Nanobody variants against a PaaI family thioesterase from Plantibacter

Target, a PaaI family thioesterase from Plantibacter (possibly one domain of it): MTERTTGPVSEVRSKTLEYRAPERDAKAVFSRSGIEQLRAMAAGEAADPPISSHVGLRVASVEEGDVVMTAEPDESHYNPIGSVHGGFFATVLDSVCGCAVHSTLPAGVGYTTLELKVSFLRPVTAETGTVTAHGWVTKGGRNAAFVEADLRDADGQVLATASSTCLIVRPDSGR

Starting nanobody (VHH), numbered sequentially along the chain: DVQLQASGGGSVQAGGSLRLSCVASQNVSDFYAVGWYRQVPGSQRERVALIVLKLIYYAGSVEGRFTISRDNAKNSIYLQMNNLKPEDSAVYYCRAGSRRSYWGQGTQVTVSS

The two are predicted to dock like this:
């Protein structure tokens, strides 16, 4: 019986991540409108959420209901068969969808994701390089927002698509 | 560190064209995102056109009329603006970025009826 494997698959790899502690006070987080908060993040004036360090997520551009982000797939995101895990796509697409919704909301109003559906169209590896996520609100309402997104490689090839539904959360409204 | 110099603004009648230029102090291909933004006094800057890697995004109000391009040999970013409307009047800024944003000085575009 062979007792162990050697070579690249068995070799231990390490990755160091740094992130800032998340803000715990919702009043501080929502003291600005969503678009102001996201633009501050894009400018480096506000901290990215900790999840961003895990996937290399960066805000590239923010407009009302329209957000572009980039992410950095690498080997630590792999599934057992050597391509980027579906969870990487879902993390990136959930983020861009949520940010697109957030960018439409005034100060004091938040959201929470109710549904995320991802269609995986092409595999991704570390050799794919930086991927770009684009999320846009297709319908905004008082109580719910509907948003779509795609994920593309550097050449514009669609790697995945998503749709999401978010609940709009208003403080002290009695609903 | 990085300096961006925007030029090419001016006054034009509605229906006219202008081409904006932005020259960077380092190779523009080193930035993953470059773009043009505009600002009307009293408002926030808004995105007009964006290149991320090879992907191009336009504001809906300018799609089909404006074209962004990048010329790596001239270290420049361009905005060709056709069929201009009075609503396009603004100060236009170029941006180059990665984890930091670098902005050019503005160039005024004025479109008269």

The structures and effects described here were computed, with variants judged by interface scores, and none of them was measured by experiment.

1. The Y57S variant changed one CDR2 residue of the parent sequence, at this point the starting nanobody. The substitution was predicted to be very harmful, and the parent sequence was kept. Binder Tyr57 had packed against target Val68 and His134, whereas with Ser57 the model settled on no reliable binding arrangement. Serine has no aromatic ring to fill that space, which probably contributed.

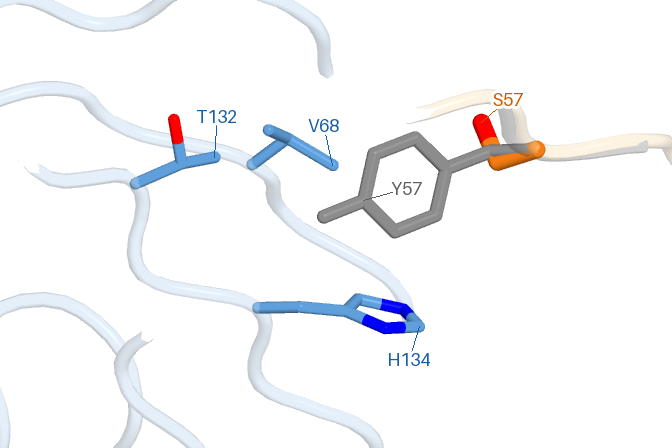
Close-up of Y57S laid onto the earlier design's pose, with the old side chain gray, the new one orange, and target residues Val68, Thr132 and His134 blue. Throughout, dashed lines are the polar contacts of just the one model drawn; only those that persist from model to model count as bonds in the text.

2. K54F + Y57K + R95F altered two CDR2 positions and one in CDR3. The variant was far inferior by the score and was dropped. In the parent sequence, binder Lys54 formed a salt bridge with target Asp155 and touched Ala154, Tyr57 packed on Val68 and His134, and Arg95 hydrogen-bonded to the backbone of Ala60. No trustworthy pose remained. Phenylalanine cannot replace the charge of Lys54, but the three effects cannot be separated.

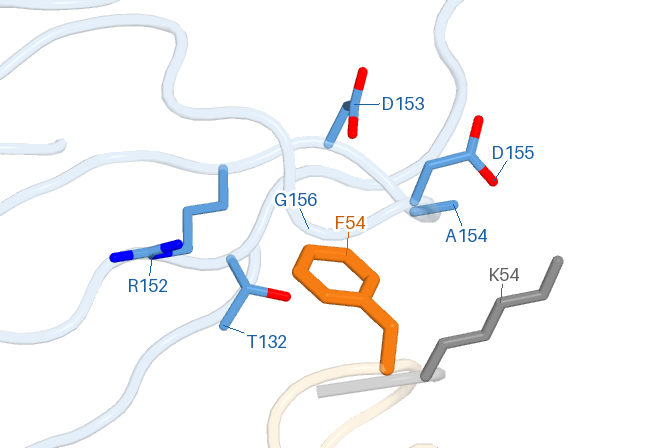
Close-up of K54F, with target residues Thr132, Arg152, Asp153, Ala154, Asp155 and Gly156.

3. Y32K + Y57S paired a CDR1 substitution with the CDR2 change from variant 1. Together they were predicted to be severely harmful, so the parent sequence stood. Binder Tyr32 had packed on target Arg58, and its replacement by lysine may have set two positive charges against each other. Because Y57S alone had already been very harmful, this variant says little about Y32K, and the complex again could not be modelled with confidence.

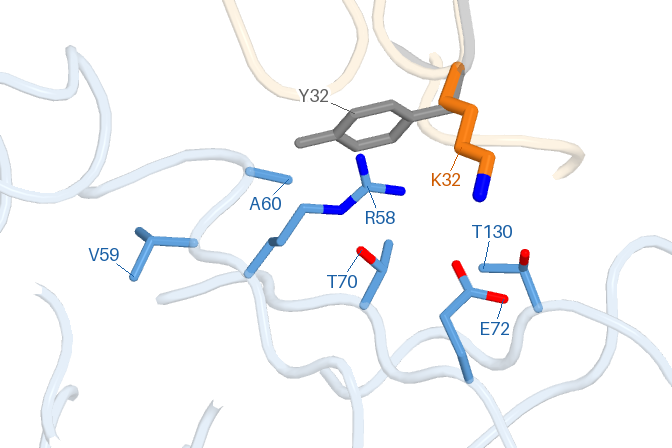
Close-up of Y32K laid onto the earlier design's pose, with target residues Arg58, Val59, Ala60, Thr70, Glu72 and Thr130.

4. L53Q + G97H combined a CDR2 substitution with one in CDR3. The variant was superior by the score and became the new parent sequence. Binder Leu53 had packed on target Thr130 and Ala154; Gln53 kept both contacts and added a hydrogen bond to the backbone of Thr130. His97 packed on Ala42 and hydrogen-bonded to the backbone of Val59, where Gly97 had made no steady contact. Lys54 lost its packing on Ala154. The new polar contacts plausibly helped, though the pair was not tested separately.

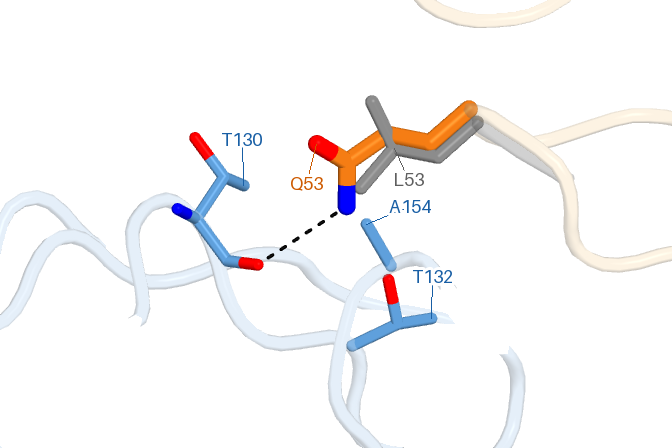
Close-up of L53Q, with target residues Thr130, Thr132 and Ala154.

5. Y32F + L55Q + R99W touched CDR1, CDR2 and CDR3 at once. This variant was inferior by the score and was not carried forward. Phe32 kept Tyr32's packing on target Arg58, Ala60 and Thr70. Leu55 had packed on Thr132, Arg152 and Gly156, but Gln55 kept only Arg152. Arg99, a like charge near Arg58, gave way to a tryptophan that made only slight contact there. Swapping greasy leucine for a polar side chain may have cost packing, but the blame cannot be assigned.

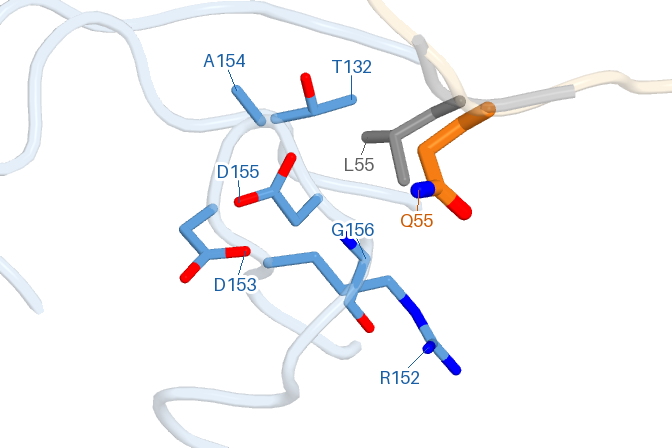
Close-up of L55Q, with target residues Thr132, Arg152, Asp153, Ala154, Asp155 and Gly156.

6. Q53N shortened a CDR2 side chain while keeping its amide. The substitution was predicted to be harmful, and Gln53 stayed. Asn53 still packed on target Ala154 but lost both the packing on Thr130 and the hydrogen bond to its backbone. Binder Arg95 and His97 also lost their hydrogen bonds to the backbones of Ala60 and Val59. Asparagine's shorter reach is a likely reason for the loss at Thr130.

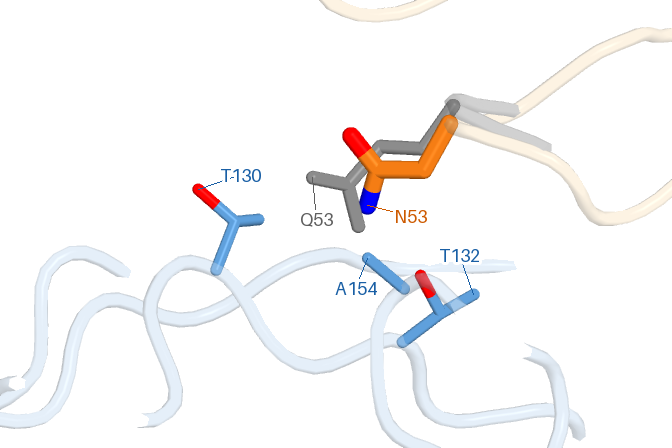
Close-up of Q53N, with target residues Thr130, Thr132 and Ala154.

7. R95S replaced a long, charged CDR3 side chain with a small, neutral one. It was far inferior by the score and was rejected. Arg95 had hydrogen-bonded to the backbone of target Ala60, while Ser95 made no steady contact, probably because it is too short. Binder Leu50 also lost its packing on Ser61 and Val68, and His97 its bond to the backbone of Val59. New contacts from Gln44 to Glu36, Lys54 to Asp155 and Ser101 to the backbone of Ala42 did not compensate.

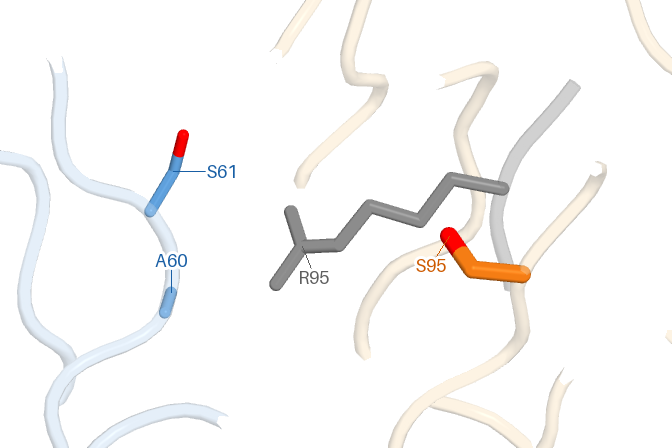
Close-up of R95S, with target residues Ala60 and Ser61.

8. Y57N put a small amide at the CDR2 position already tested as serine. The result was predicted to be very harmful, and the parent sequence remained in place. The packing of binder Tyr57 on target Val68 and His134 was not replaced by any dependable modelled contact. As with serine, the missing aromatic ring is a reasonable explanation.

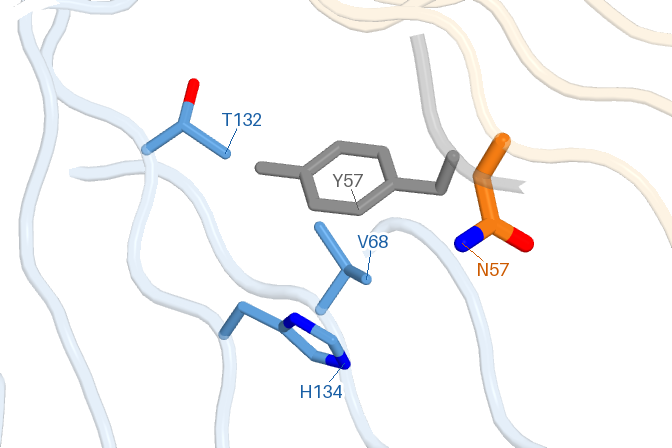
Close-up of Y57N, with target residues Val68, Thr132 and His134.

9. Y32W + Y57W + S98R placed tryptophans in CDR1 and CDR2 and an arginine in CDR3. The variant was far inferior by the score and went no further. Trp32 kept contact with target Ala60 and Thr70 but not Arg58. Trp57 held Val68 and His134, and even gained packing on Thr132 and a hydrogen bond to His134. Residue 98 kept its backbone hydrogen bond to Arg58, but His97 lost its bond to the backbone of Val59. These contacts do not account for so large a drop.

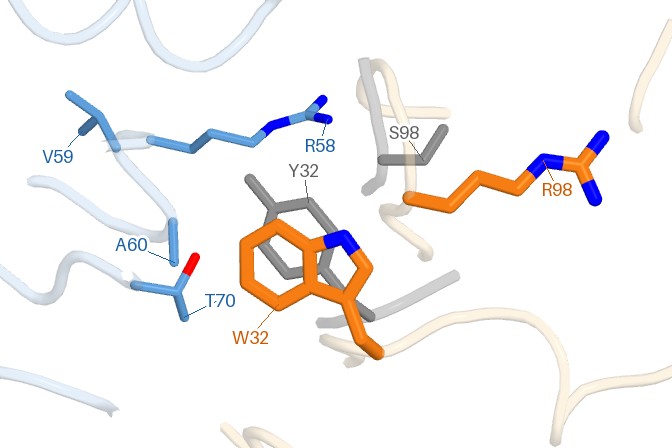
Close-up of Y32W and S98R, with target residues Arg58, Val59, Ala60 and Thr70.

10. V52I + R100F enlarged a CDR2 side chain and exchanged a charged CDR3 residue for an aromatic one. Together they were predicted to be strongly harmful, and neither was kept. Binder Val52 had packed on target Thr132, while Arg100 had only grazed Ala42 and Ala43. The variant yielded no convincing pose. The extra bulk of isoleucine may have fitted poorly, but Phe100 could equally be responsible.

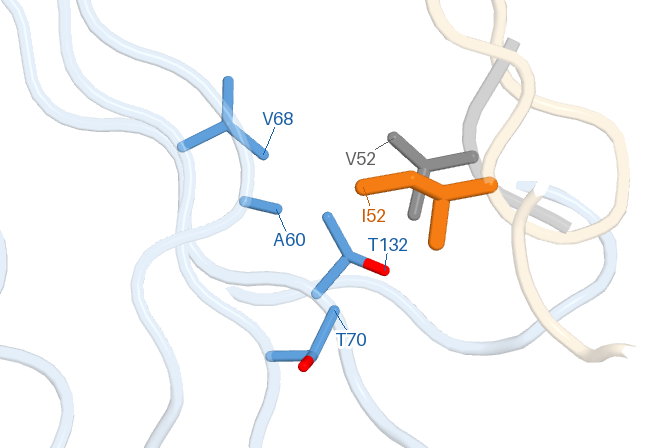
Close-up of V52I, with target residues Ala60, Val68, Thr70 and Thr132.

11. V52L + R100V changed the same two positions to different hydrophobic residues. This variant too was far inferior by the score, leaving the parent sequence unchanged. Neither Val52's packing on target Thr132 nor Arg100's faint contact with Ala42 and Ala43 was recovered in a credible model. Leucine is also larger than valine, yet the substitutions were again paired, so their effects remain entangled.

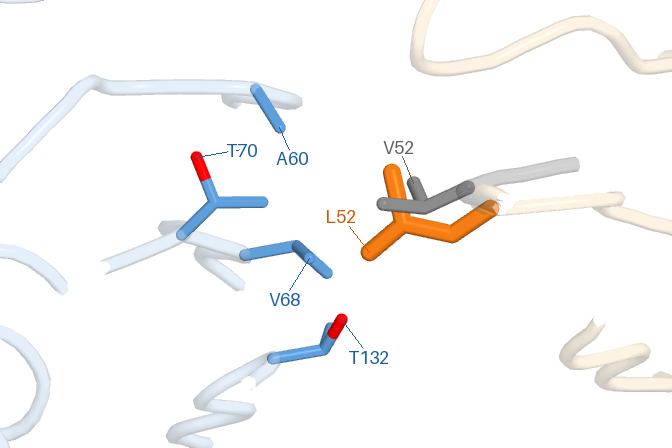
Close-up of V52L, with target residues Ala60, Val68, Thr70 and Thr132.

12. Y32D + Q53N + Y57S joined a new CDR1 substitution to two CDR2 changes seen before. The combination was predicted to be extremely harmful and was discarded. It removed Tyr32 from target Arg58, Ala60 and Thr70, Gln53 from Thr130 and Ala154, and Tyr57 from Val68 and His134, with no reliable pose in return. Losing the ring at position 57 probably weighed heavily, as Y57S had done badly alone; Y32D cannot be judged from this variant.

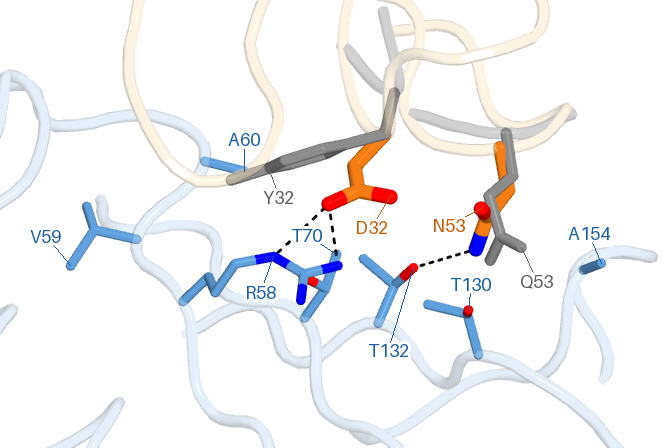
Close-up of Q53N and Y32D, with target residues Arg58, Val59, Ala60, Thr70, Thr130, Thr132 and Ala154.

13. Y57P tried a compact, non-aromatic ring at the same CDR2 position. It was far inferior by the score, and Tyr57 was retained. The tyrosine's contacts with target Val68 and His134 gave way to a model without a confident binding arrangement. Proline lacks an aromatic face and is smaller than tyrosine, which may explain the failure to substitute for it.

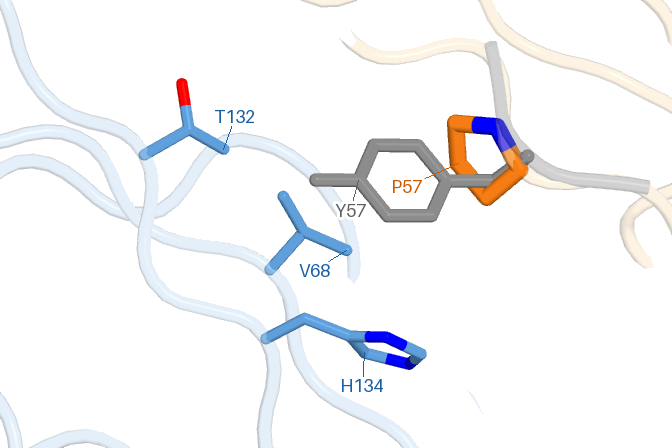
Close-up of Y57P laid onto the earlier design's pose, with target residues Val68, Thr132 and His134.

14. R100G removed an entire side chain from CDR3. The substitution was predicted to be helpful, and the variant became the parent sequence. Arg100 had barely met target Ala42 and Ala43, so little direct contact was given up. Elsewhere, binder Ala33 came to pack on Ala60, and His97 moved its hydrogen bond from the backbone of Val59 to that of Ala60. Arg95 lost its bond to Ala60, and Arg99 no longer sat near like-charged Arg58. This mixed exchange does not clearly explain the gain.

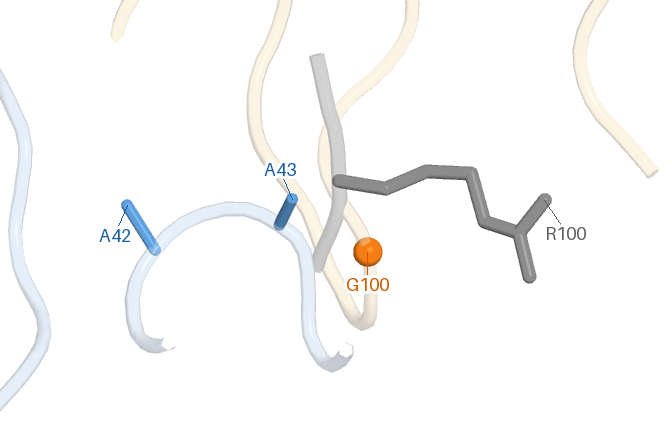
Close-up of R100G, with target residues Ala42 and Ala43.

15. Y32I + S98D combined a hydrophobic CDR1 residue with an acidic one in CDR3. By the score the pair was neither better nor worse, in effect harmless, and the parent sequence was kept. Tyr32's packing on target Arg58 and Ala60 and its hydrogen bond to the backbone of Val59 were replaced by packing of Ile32 on Thr130. Asp98 formed a salt bridge with Arg58, as opposite charges allow, and this may have offset the loss. Arg95 regained its bond to the backbone of Ala60, while Ala33 lost its packing there.

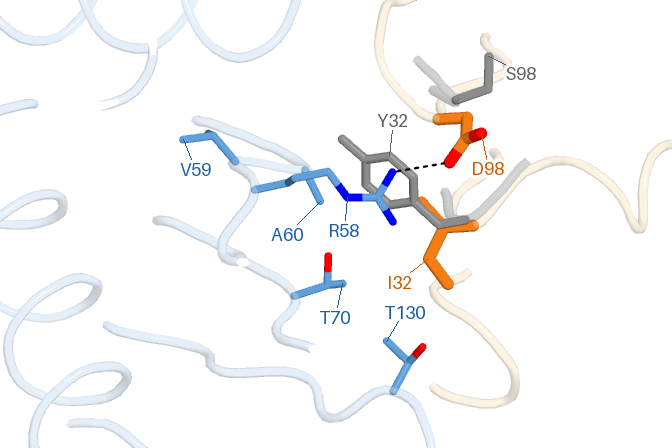
Close-up of Y32I and S98D, with target residues Arg58, Val59, Ala60, Thr70 and Thr130.

16. Y57F removed only the hydroxyl group from the CDR2 tyrosine. Even so, it was predicted to be very harmful, and the parent sequence stayed. Phe57 still packed on target Val68 and His134, so the listed contacts do not explain the result. The lost polar hydroxyl may matter, but no hydrogen bond from it had been seen.

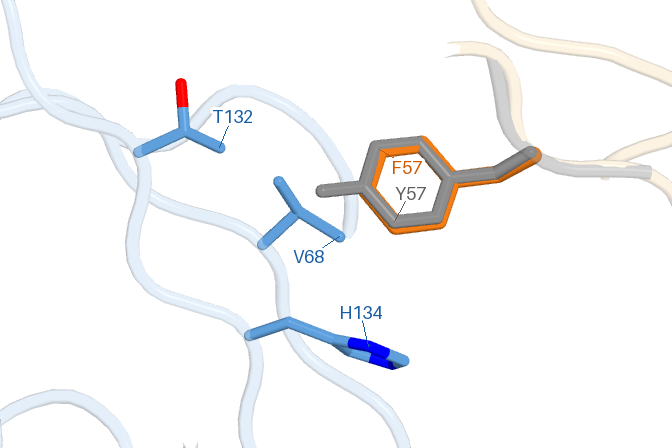
Close-up of Y57F, with target residues Val68, Thr132 and His134.

17. Y32H + R99A + S101D changed one CDR1 and two CDR3 residues. The variant was superior by the score and replaced the parent sequence. His32 kept the packing on target Arg58 and Ala60, added Thr70, and exchanged a hydrogen bond to the backbone of Val59 for one to Thr70. Ala99 lightly touched Ala43, Gly44 and Arg58, and Asp101 packed on Ala43 as Ser101 had. Arg95 regained its bond to the backbone of Ala60, and His97 its contacts with Ala42 and Val59. Val52 lost its packing on Thr132, and Leu55 its contact with Gly156. The added polar contacts may have helped, but no single substitution can take the credit.

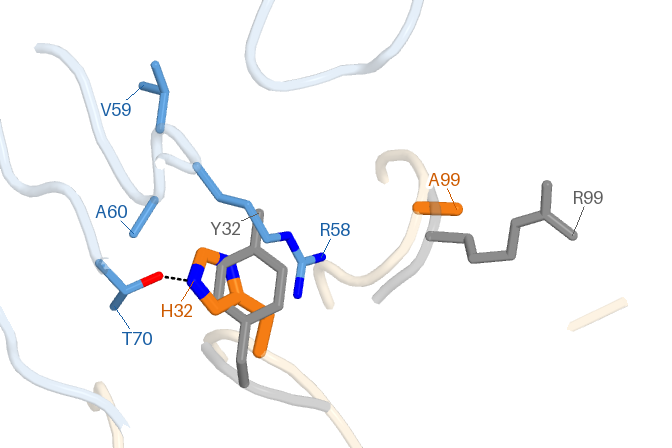
Close-up of Y32H and R99A, with target residues Arg58, Val59, Ala60 and Thr70.

18. A33R introduced a long, charged side chain into CDR1. It was far inferior by the score, and the parent sequence was retained. Ala33 had only brushed target Ala60, and the arginine left no dependable pose. Its size and charge were probably poorly suited to a place occupied by a small, neutral residue.

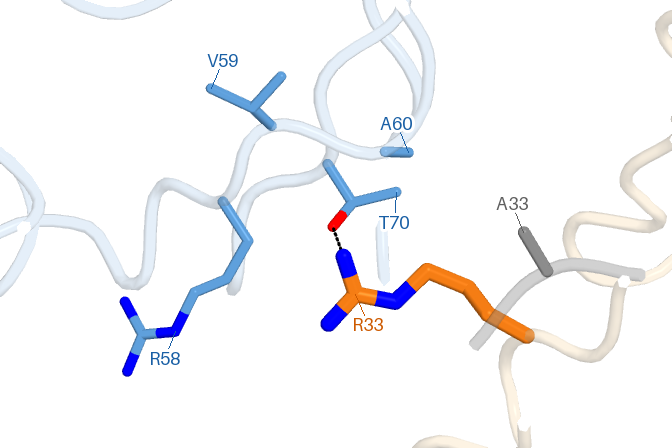
Close-up of A33R, with target residues Arg58, Val59, Ala60 and Thr70.

The best design overall was variant 17, which carried Y32H, L53Q, G97H, R99A, R100G and S101D relative to the start and was far superior to it by the score.

Final nanobody: DVQLQASGGGSVQAGGSLRLSCVASQNVSDFHAVGWYRQVPGSQRERVALIVQKLIYYAGSVEGRFTISRDNAKNSIYLQMNNLKPEDSAVYYCRAHSAGDYWGQGTQVTVSS

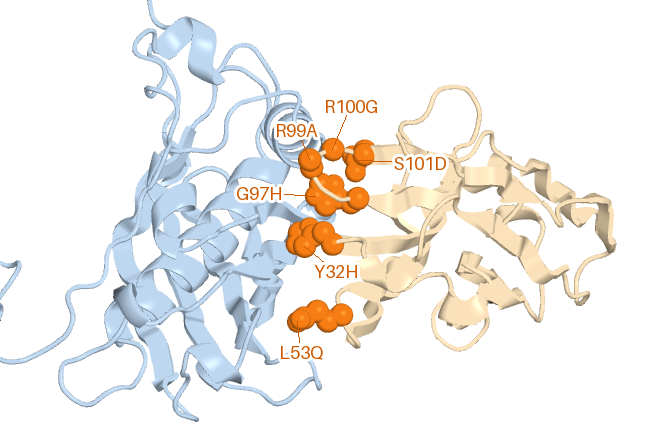
The whole final complex, with the target pale blue, the binder pale orange, and the side chains that differ from the start shown as orange spheres.

What this target wants from a binder

The predictions favor tyrosine at position 57, against target Val68 and His134. Serine, asparagine, proline and phenylalanine were each very harmful there on their own, so an aromatic ring alone does not seem to be enough. At 53, glutamine is favored over asparagine for reaching Thr130, and Arg95 over serine for reaching the backbone of Ala60.

Other positions rest on thinner evidence. Arg47, paired with Asp66, and Leu50, packed on Ser61 and Val68, belong to the final interface but were never varied. Keeping a positive charge at 54 for Asp155 and a hydrophobic side chain at 55 for Thr132 is sensible, though both were changed only in combinations. His97 supplies polar contacts to the backbones of Ala42 and Val59, but its value was not isolated. Position 32 accepted histidine within a superior variant and isoleucine within a neutral one, so its needs look less strict.

The predictions advise against a large, charged residue at 33 and favor glycine over arginine at 100. Larger residues at 52 are doubtful, since isoleucine and leucine appeared only in failed pairs. More contacts did not always mean a better score, so a new contact is best treated as a clue rather than proof of stronger predicted binding.